A tryptophan on one of the target's helices was the landmark of this site, with leucines from the binder's first helix gathered around it. The target was an integrating conjugative element protein of the PFL_4695 family, from the Azotobacter group, and the binder was an 87-residue minibinder. All structures and outcomes here were computed, and no affinity was measured.

Target sequence: MTAMILMNTWRRRMLCCVLAGLLPACTSVGPGPGERQSERPKQAASLAPWEAEMLPVVSWSLSPGPVESRAIDAPGLRPVFLVGDDSLSRSWLRLRRDRLRRLNALGLVVNVASPAGLAELRRLAEGLRLIPVTGDDLAALLGFSHYPVLVTSTYIEQ

Starting binder: QRRRRRRRLLLLLLLRRFAQGGNLPLLLRLLFPGRAFSPEERASYLADIRASAKEDARDEYDDDDDDDDDPDEAIDEFEAYMRDAFQ

Structure prediction before any mutation:
Amino acid sequence: MTAMILMNTWRRRMLCCVLAGLLPACTSVGPGPGERQSERPKQAASLAPWEAEMLPVVSWSLSPGPVESRAIDAPGLRPVFLVGDDSLSRSWLRLRRDRLRRLNALGLVVNVASPAGLAELRRLAEGLRLIPVTGDDLAALLGFSHYPVLVTSTYIEQ
Amino acid sequence: QRRRRRRRLLLLLLLRRFAQGGNLPLLLRLLFPGRAFSPEERASYLADIRASAKEDARDEYDDDDDDDDDPDEAIDEFEAYMRDAFQ
């Protein structure tokens, strides 16, 4: 509940900064692809021992269920999807994973009880990054309460 | 060494807190990779992280009065890990 005031402030500032960032961004050299080095990500290769300490992940405001598709305005947001370790999320991943790969979408595993559940999701989402993290704050910011869901800068869809 | 072990423990605590709640400012930074965060935004989330890390590591952090145990190193490593994981 205390995060709602901060979320409103962050939401407004994110939108305003992107609009204002367009004008000063004529001078701003984006850190995007130009900064990315082709060095091997050592931490990504050794994440598995630490991820057991991050579990379980529970998202109190989110549950498996339907999500109505709608337009949003979140400039600069990279494609992101939310899944849990439930059967609806697993079926959705099988259906959507080629689209998610084309978008280079980042996966948030917002409900997962065990490393085995996380590993199963990663098998289904081969070629995609999955990070165990609660989705409560993001969902409150963007106004949804169910997963699985795909979110981009311009839309939310299931 | 003790410093290396303590820093690892702080990193694990930061990872657990990130995954389980109180993560919105850092999550937004990672999900909007082209957006520069204002100094106020960065200071706010760093203050939250420092307070959490210090409270969780009370026994080890406050005992030695040793500057080598400063939580900023663990915070820097945590941010680097999250940046790499979100790439």

In the starting model, binder L11, L12 and L15 surrounded that tryptophan, W50. The binder's second helix lay against target W10, D137, L138 and L141, while binder F86 rested on target L106 and I131. Each candidate was made from the template, meaning the best design so far.

## Candidate 1: L27Y/F37L

The predicted grip of the L27Y/F37L variant neither tightened nor loosened, so the template stayed. Binder L27 had only grazed target L138, whereas the tyrosine lay against V133 and D137 and hydrogen-bonded to the T134 backbone. Binder position 37 had no lasting contact in either form. As the pose shifted, binder Q20 lost its hydrogen bonds, so gains and losses may have cancelled.

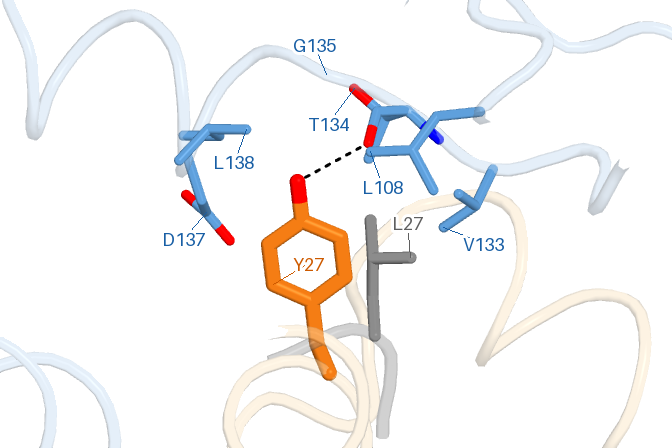
L27Y, with the old side chain in gray, the new in orange, and target residues including V133, T134 and D137 in blue. These views use one predicted model apiece and draw its polar contacts as dashes; some don't hold up in repeat predictions, and the text doesn't count them.

## Candidate 2: L15V/Q20I

When L15V/Q20I was applied, predicted binding went down, and the pair was dropped. Binder L15 had touched target W50 and M54, and binder Q20 had hydrogen-bonded to the backbones of target M54 and P56. The variant could not be placed reliably. Valine is shorter and less suited to helices than leucine, and an isoleucine side chain cannot hydrogen-bond, so either mutation could have contributed.

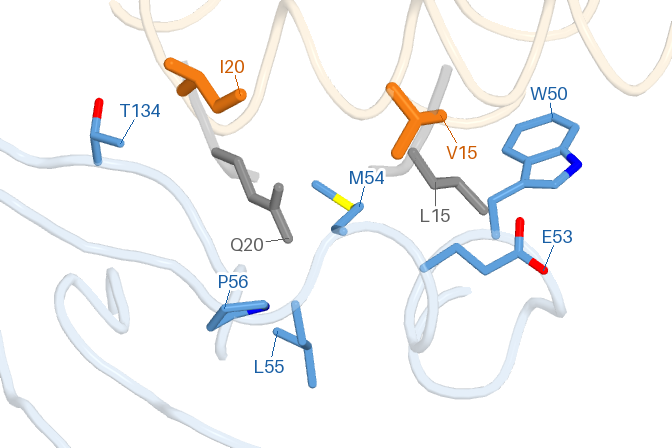
L15V and Q20I with target W50, E53, M54 and P56.

## Candidate 3: R35I

Put simply, R35I made the binder stick less tightly in the prediction, and the template was unchanged. The arginine, in a binder loop, had leaned on target C17, but isoleucine found no regular partner in the shifted pose. Its shorter reach may have mattered in this setting.

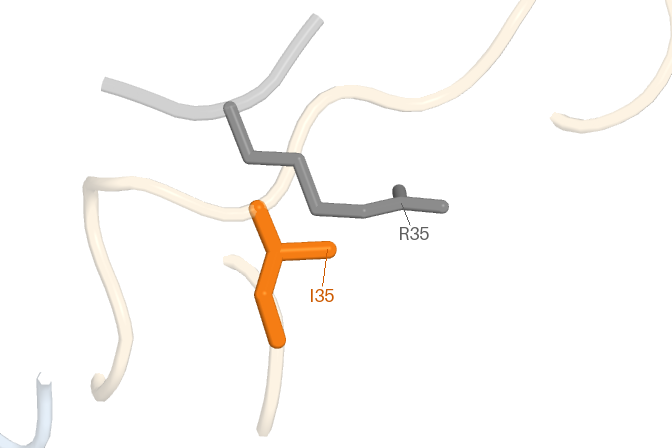
R35I, with the old binder laid onto the new pose and no target residue near enough to draw.

## Candidate 4: L24F

L24F rendered the binder more potent in predicted binding and entered the template. On the binder's second helix, leucine had contacted target D137, while phenylalanine reached L138 as well. The larger ring plausibly buried more nonpolar surface. Binder Q20 lost its hydrogen bonds as the pose moved, suggesting that they were dispensable.

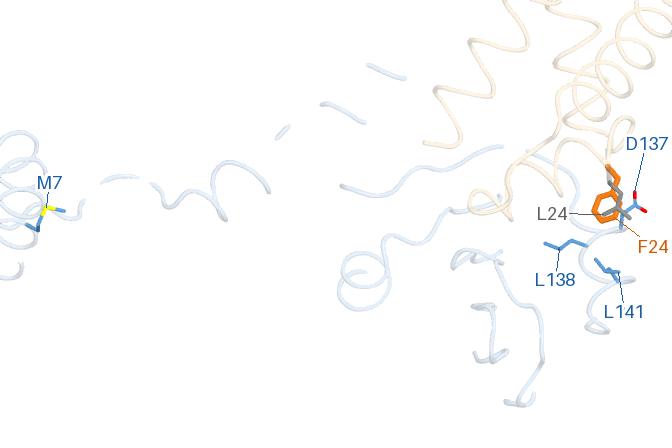
L24F with target M7, D137, L138 and L141.

## Candidate 5: L12H/F32I

The modelled grip of the L12H/F32I variant was about that of the template, which remained in place. Histidine at binder position 12 gave up target W50 but added a hydrogen bond to E53. In the binder loop, isoleucine kept target G76 and lost P75 and L77. New contacts from the second helix to target W10 and L141 may have helped compensate.

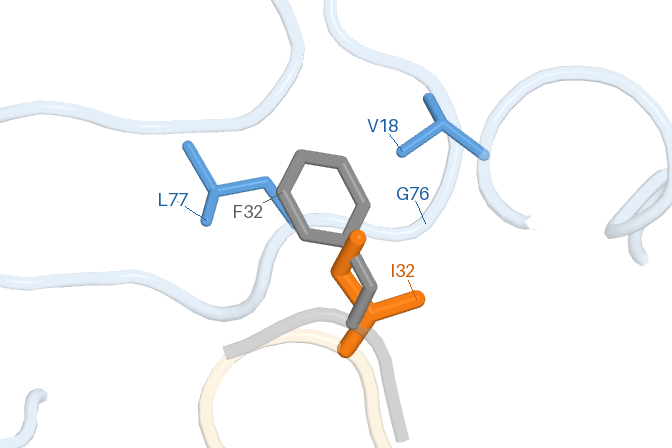
F32I with target V18, G76 and L77, the old binder laid onto the new pose.

## Candidate 6: L15Y/L30D

With L15Y/L30D applied, predicted binding fell sharply, and neither mutation was kept. No dependable pose emerged. Tyrosine may have crowded the spot where binder L15 met target W50 and M54. Alternatively, aspartate may have destabilized the second helix, where binder L30 had only brushed target R78.

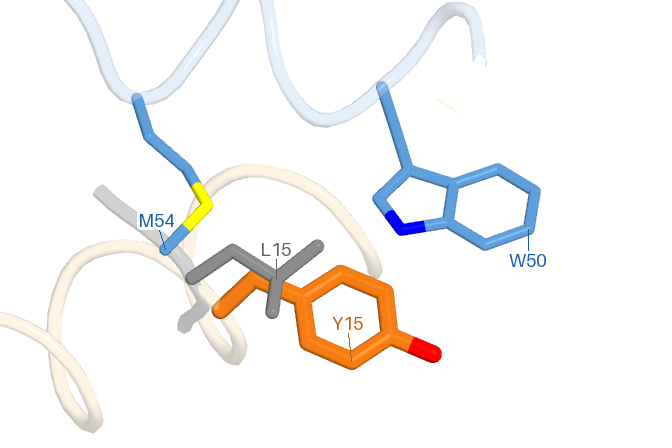
L15Y with target W50 and M54, the variant laid onto the earlier pose.

## Candidate 7: A36P

In short, A36P made the modelled binder stick more tightly, and it joined L24F in the template. Neither residue at this loop position held a lasting target contact, but the pose shifted and binder P25 settled against target W10. Proline restricts the backbone, so it may have favored a useful loop shape.

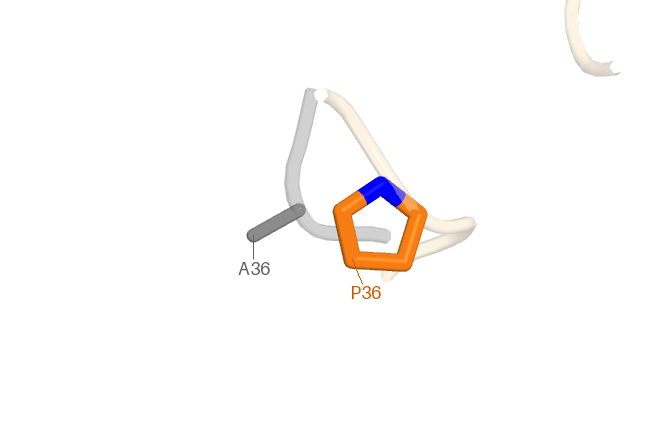
A36P, with the old binder laid onto the new pose and no target residue in drawing range.

## Candidate 8: I49M

I49M left the binder about equally potent in predicted binding and was not adopted. This position on the binder's third helix engaged the target with neither side chain. Binder R35 gained a hydrogen bond to the target P75 backbone, without evident benefit.

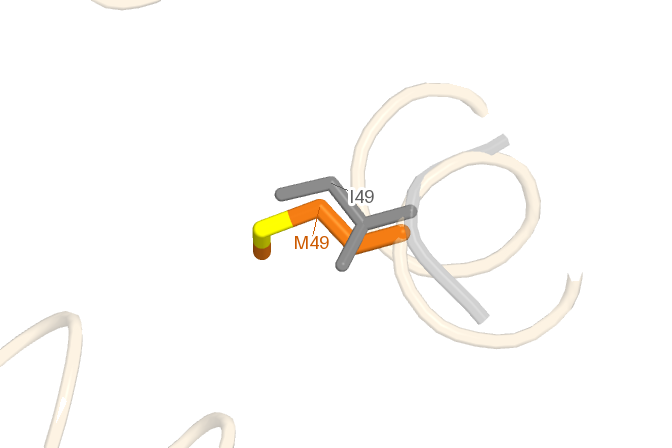
I49M, with the old binder laid onto the new pose and no target residue close enough to show.

## Candidate 9: P25Y/S52F

The computed grip of the P25Y/S52F variant loosened greatly, and the template stood. Binder P25 had rested on target W10, whereas tyrosine met M14. Binder position 52 had no stable contact before or after. In the altered pose, binder F24 lost target L138 and binder F32 lost target P75. Either bulky ring might have disturbed the fit.

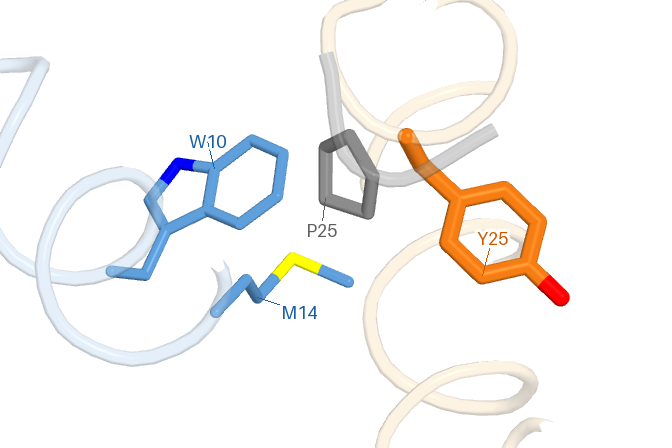
P25Y with target W10 and M14.

## Candidate 10: L28A/F86W

Once L28A/F86W was applied, expected binding dropped steeply, and the pair was discarded. Binder L28 had touched target V18 in the template, and alanine made no replacement contact. Binder F86 had nestled against target L106 and I131, with a backbone hydrogen bond to R78, while tryptophan merely skimmed R129 and I131. Too little bulk at one position, too much at the other, or both could explain the loss.

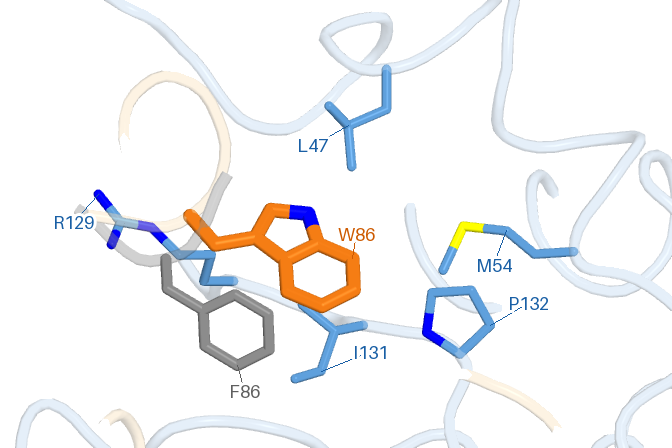
F86W with target R129, I131 and P132, the old binder laid onto the new pose.

## Candidate 11: P25E

Put simply, the binder was predicted to stick much as before with P25E, so proline stayed. Glutamate lay against target W10 as proline had, perhaps through its methylene groups. Proline's ring was apparently not required here.

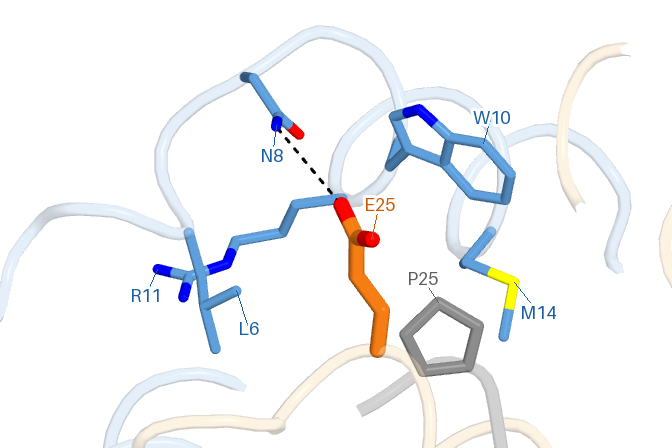
P25E with target L6, W10, R11 and M14.

## Candidate 12: F24R

F24R rendered the binder less potent in modelled binding, and phenylalanine was retained. Arginine formed a salt bridge with target D137 but lost L138, and binder F86 slipped from target R78 and L106. Together with L24F, this suggested that a broad nonpolar face served position 24 better than a smaller or charged one.

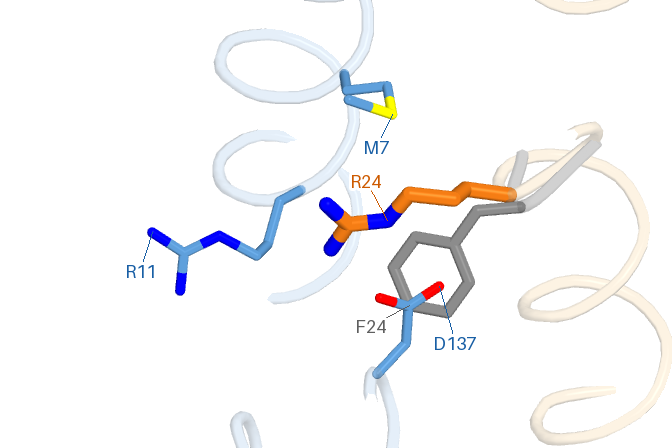
F24R with target M7, R11 and D137, the old binder laid onto the new pose.

## Candidate 13: S52K/M82L

The predicted grip of the S52K/M82L variant held about level, and the template did not change. Binder position 52 still lacked a target partner, and position 82 lost only a glancing touch on target M54. Binder A85 gained target I131 while binder P25 left target W10, possibly an even trade.

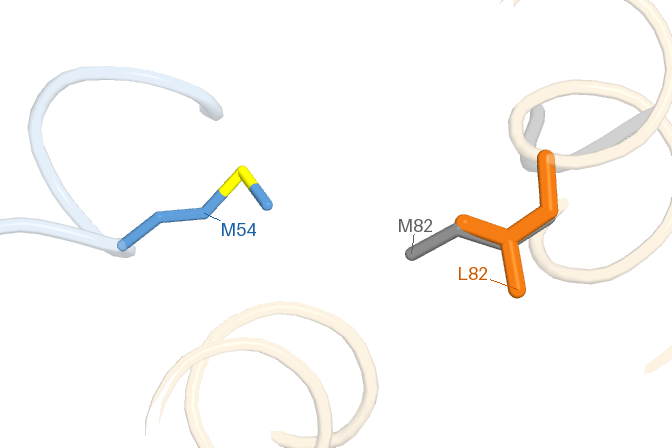
M82L with target M54.

## Candidate 14: R29F/R35I

When R29F/R35I was applied, predicted binding went up, and both mutations entered the template. Binder R35 had by then been hydrogen-bonding to the target G21 backbone, whereas isoleucine sat against the nonpolar side chains of target W10 and M14. Binder position 29 made no consistent contact in either form. The new pose also brought binder F24 and L28 onto target M7.

R35I alone had weakened predicted binding in the starting design. Its value therefore seemed to depend on context, whether R29F, the earlier L24F and A36P, or some combination, and neither new mutation could take sole credit.

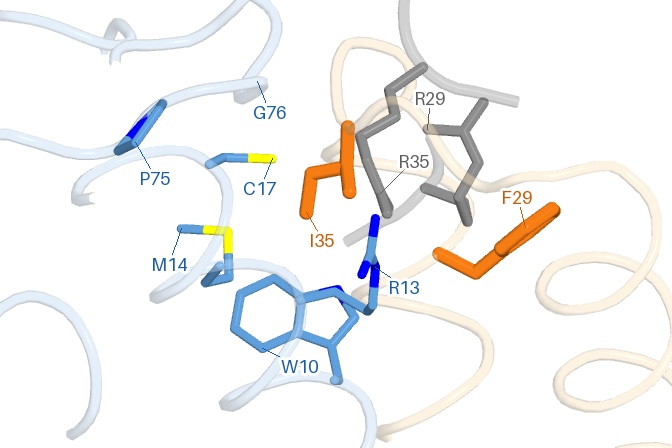
R29F and R35I with target W10, R13, M14 and C17, the old binder laid onto the new pose.

## Candidate 15: P71A

In plain terms, P71A made the binder stick far less tightly in the model, and it was rejected. Neither residue at this position in the binder's fourth helix had a steady hold on the target. Binder F32 lost target M14, but the contacts hardly explained so large a drop.

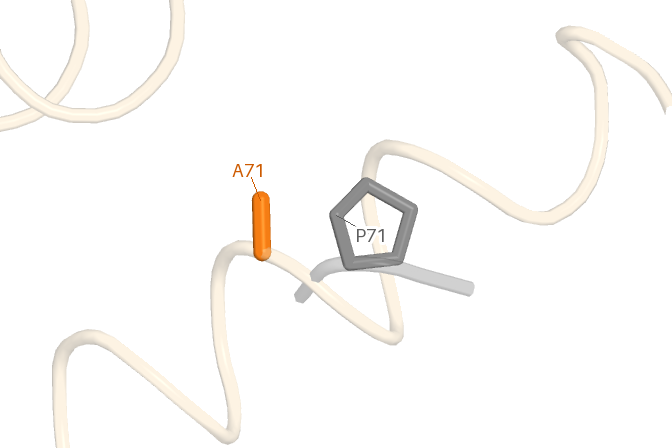
P71A, with the old binder laid onto the new pose and no target residue near enough to draw.

## Candidate 16: L11P

L11P rendered the binder much less potent in computed binding, so leucine stayed. Proline still touched target W50, although binder L28 lost target M7. Lacking the amide hydrogen that helical bonding needs, proline may have distorted the first helix.

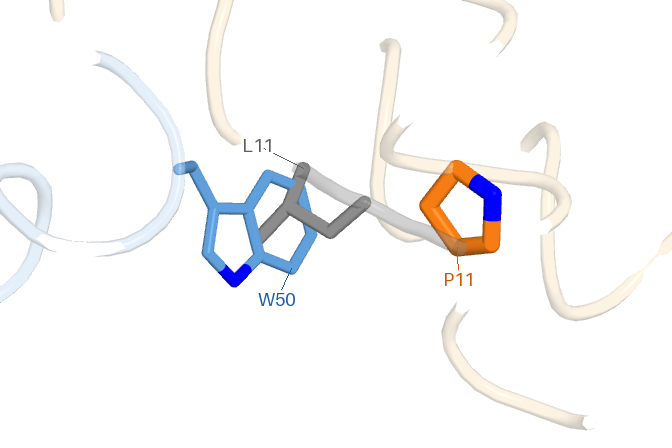
L11P with target W50.

## Candidate 17: F86Y

The predicted grip of the F86Y variant loosened, and the mutation was set aside. Tyrosine kept the packing against target L106 and I131 and the backbone hydrogen bond to R78, so the contacts did not explain the loss. Placing a hydroxyl in nonpolar surroundings may have carried a desolvation cost.

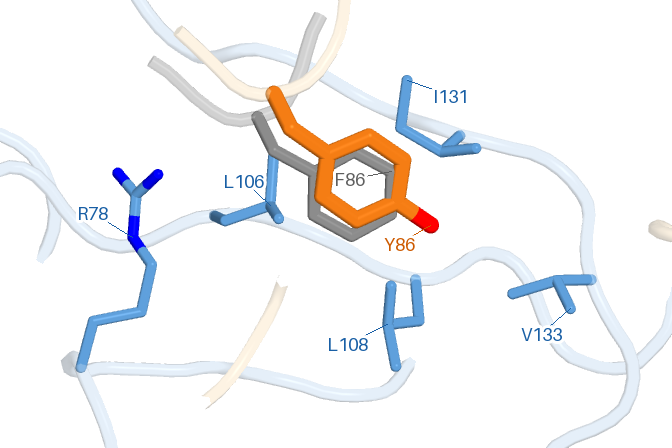
F86Y with target R78, L106, L108 and I131.

## What the target wanted

The best design carried L24F/R29F/R35I/A36P. It was predicted to bind far better than the start, with a confidently modelled interface.

Final binder: QRRRRRRRLLLLLLLRRFAQGGNFPLLLFLLFPGIPFSPEERASYLADIRASAKEDARDEYDDDDDDDDDPDEAIDEFEAYMRDAFQ

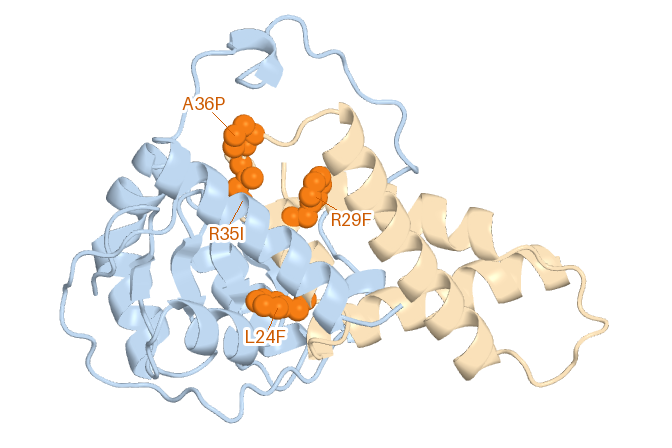
The final complex, with the target in pale blue, the binder in pale orange, and the side chains changed by L24F/R29F/R35I/A36P as orange spheres.

The predictions favored a largely nonpolar interface with polar anchors. On the binder's first helix, L11, L12 and L15 covered target W50, and binder R16 formed a salt bridge with target E53. On the second helix, position 24 did best with phenylalanine against target M7, D137 and L138, supported by binder L28 and L31.

In the favored binder loop, nonpolar F32 and I35 met target W10 and M14, with proline at position 36, although isoleucine succeeded only alongside the other retained mutations. Near the binder's C-terminus, position 86 did best as phenylalanine against target L106 and I131.

The predictions argued against proline at binder position 11, arginine at 24, tyrosine at 86 and alanine at 71. They also disfavored L15V/Q20I, L15Y/L30D, P25Y/S52F and L28A/F86W, though only as pairs. Overall, they favored well-fitted hydrophobic side chains, and keeping binder P36 and P71, whose value direct contacts did not explain.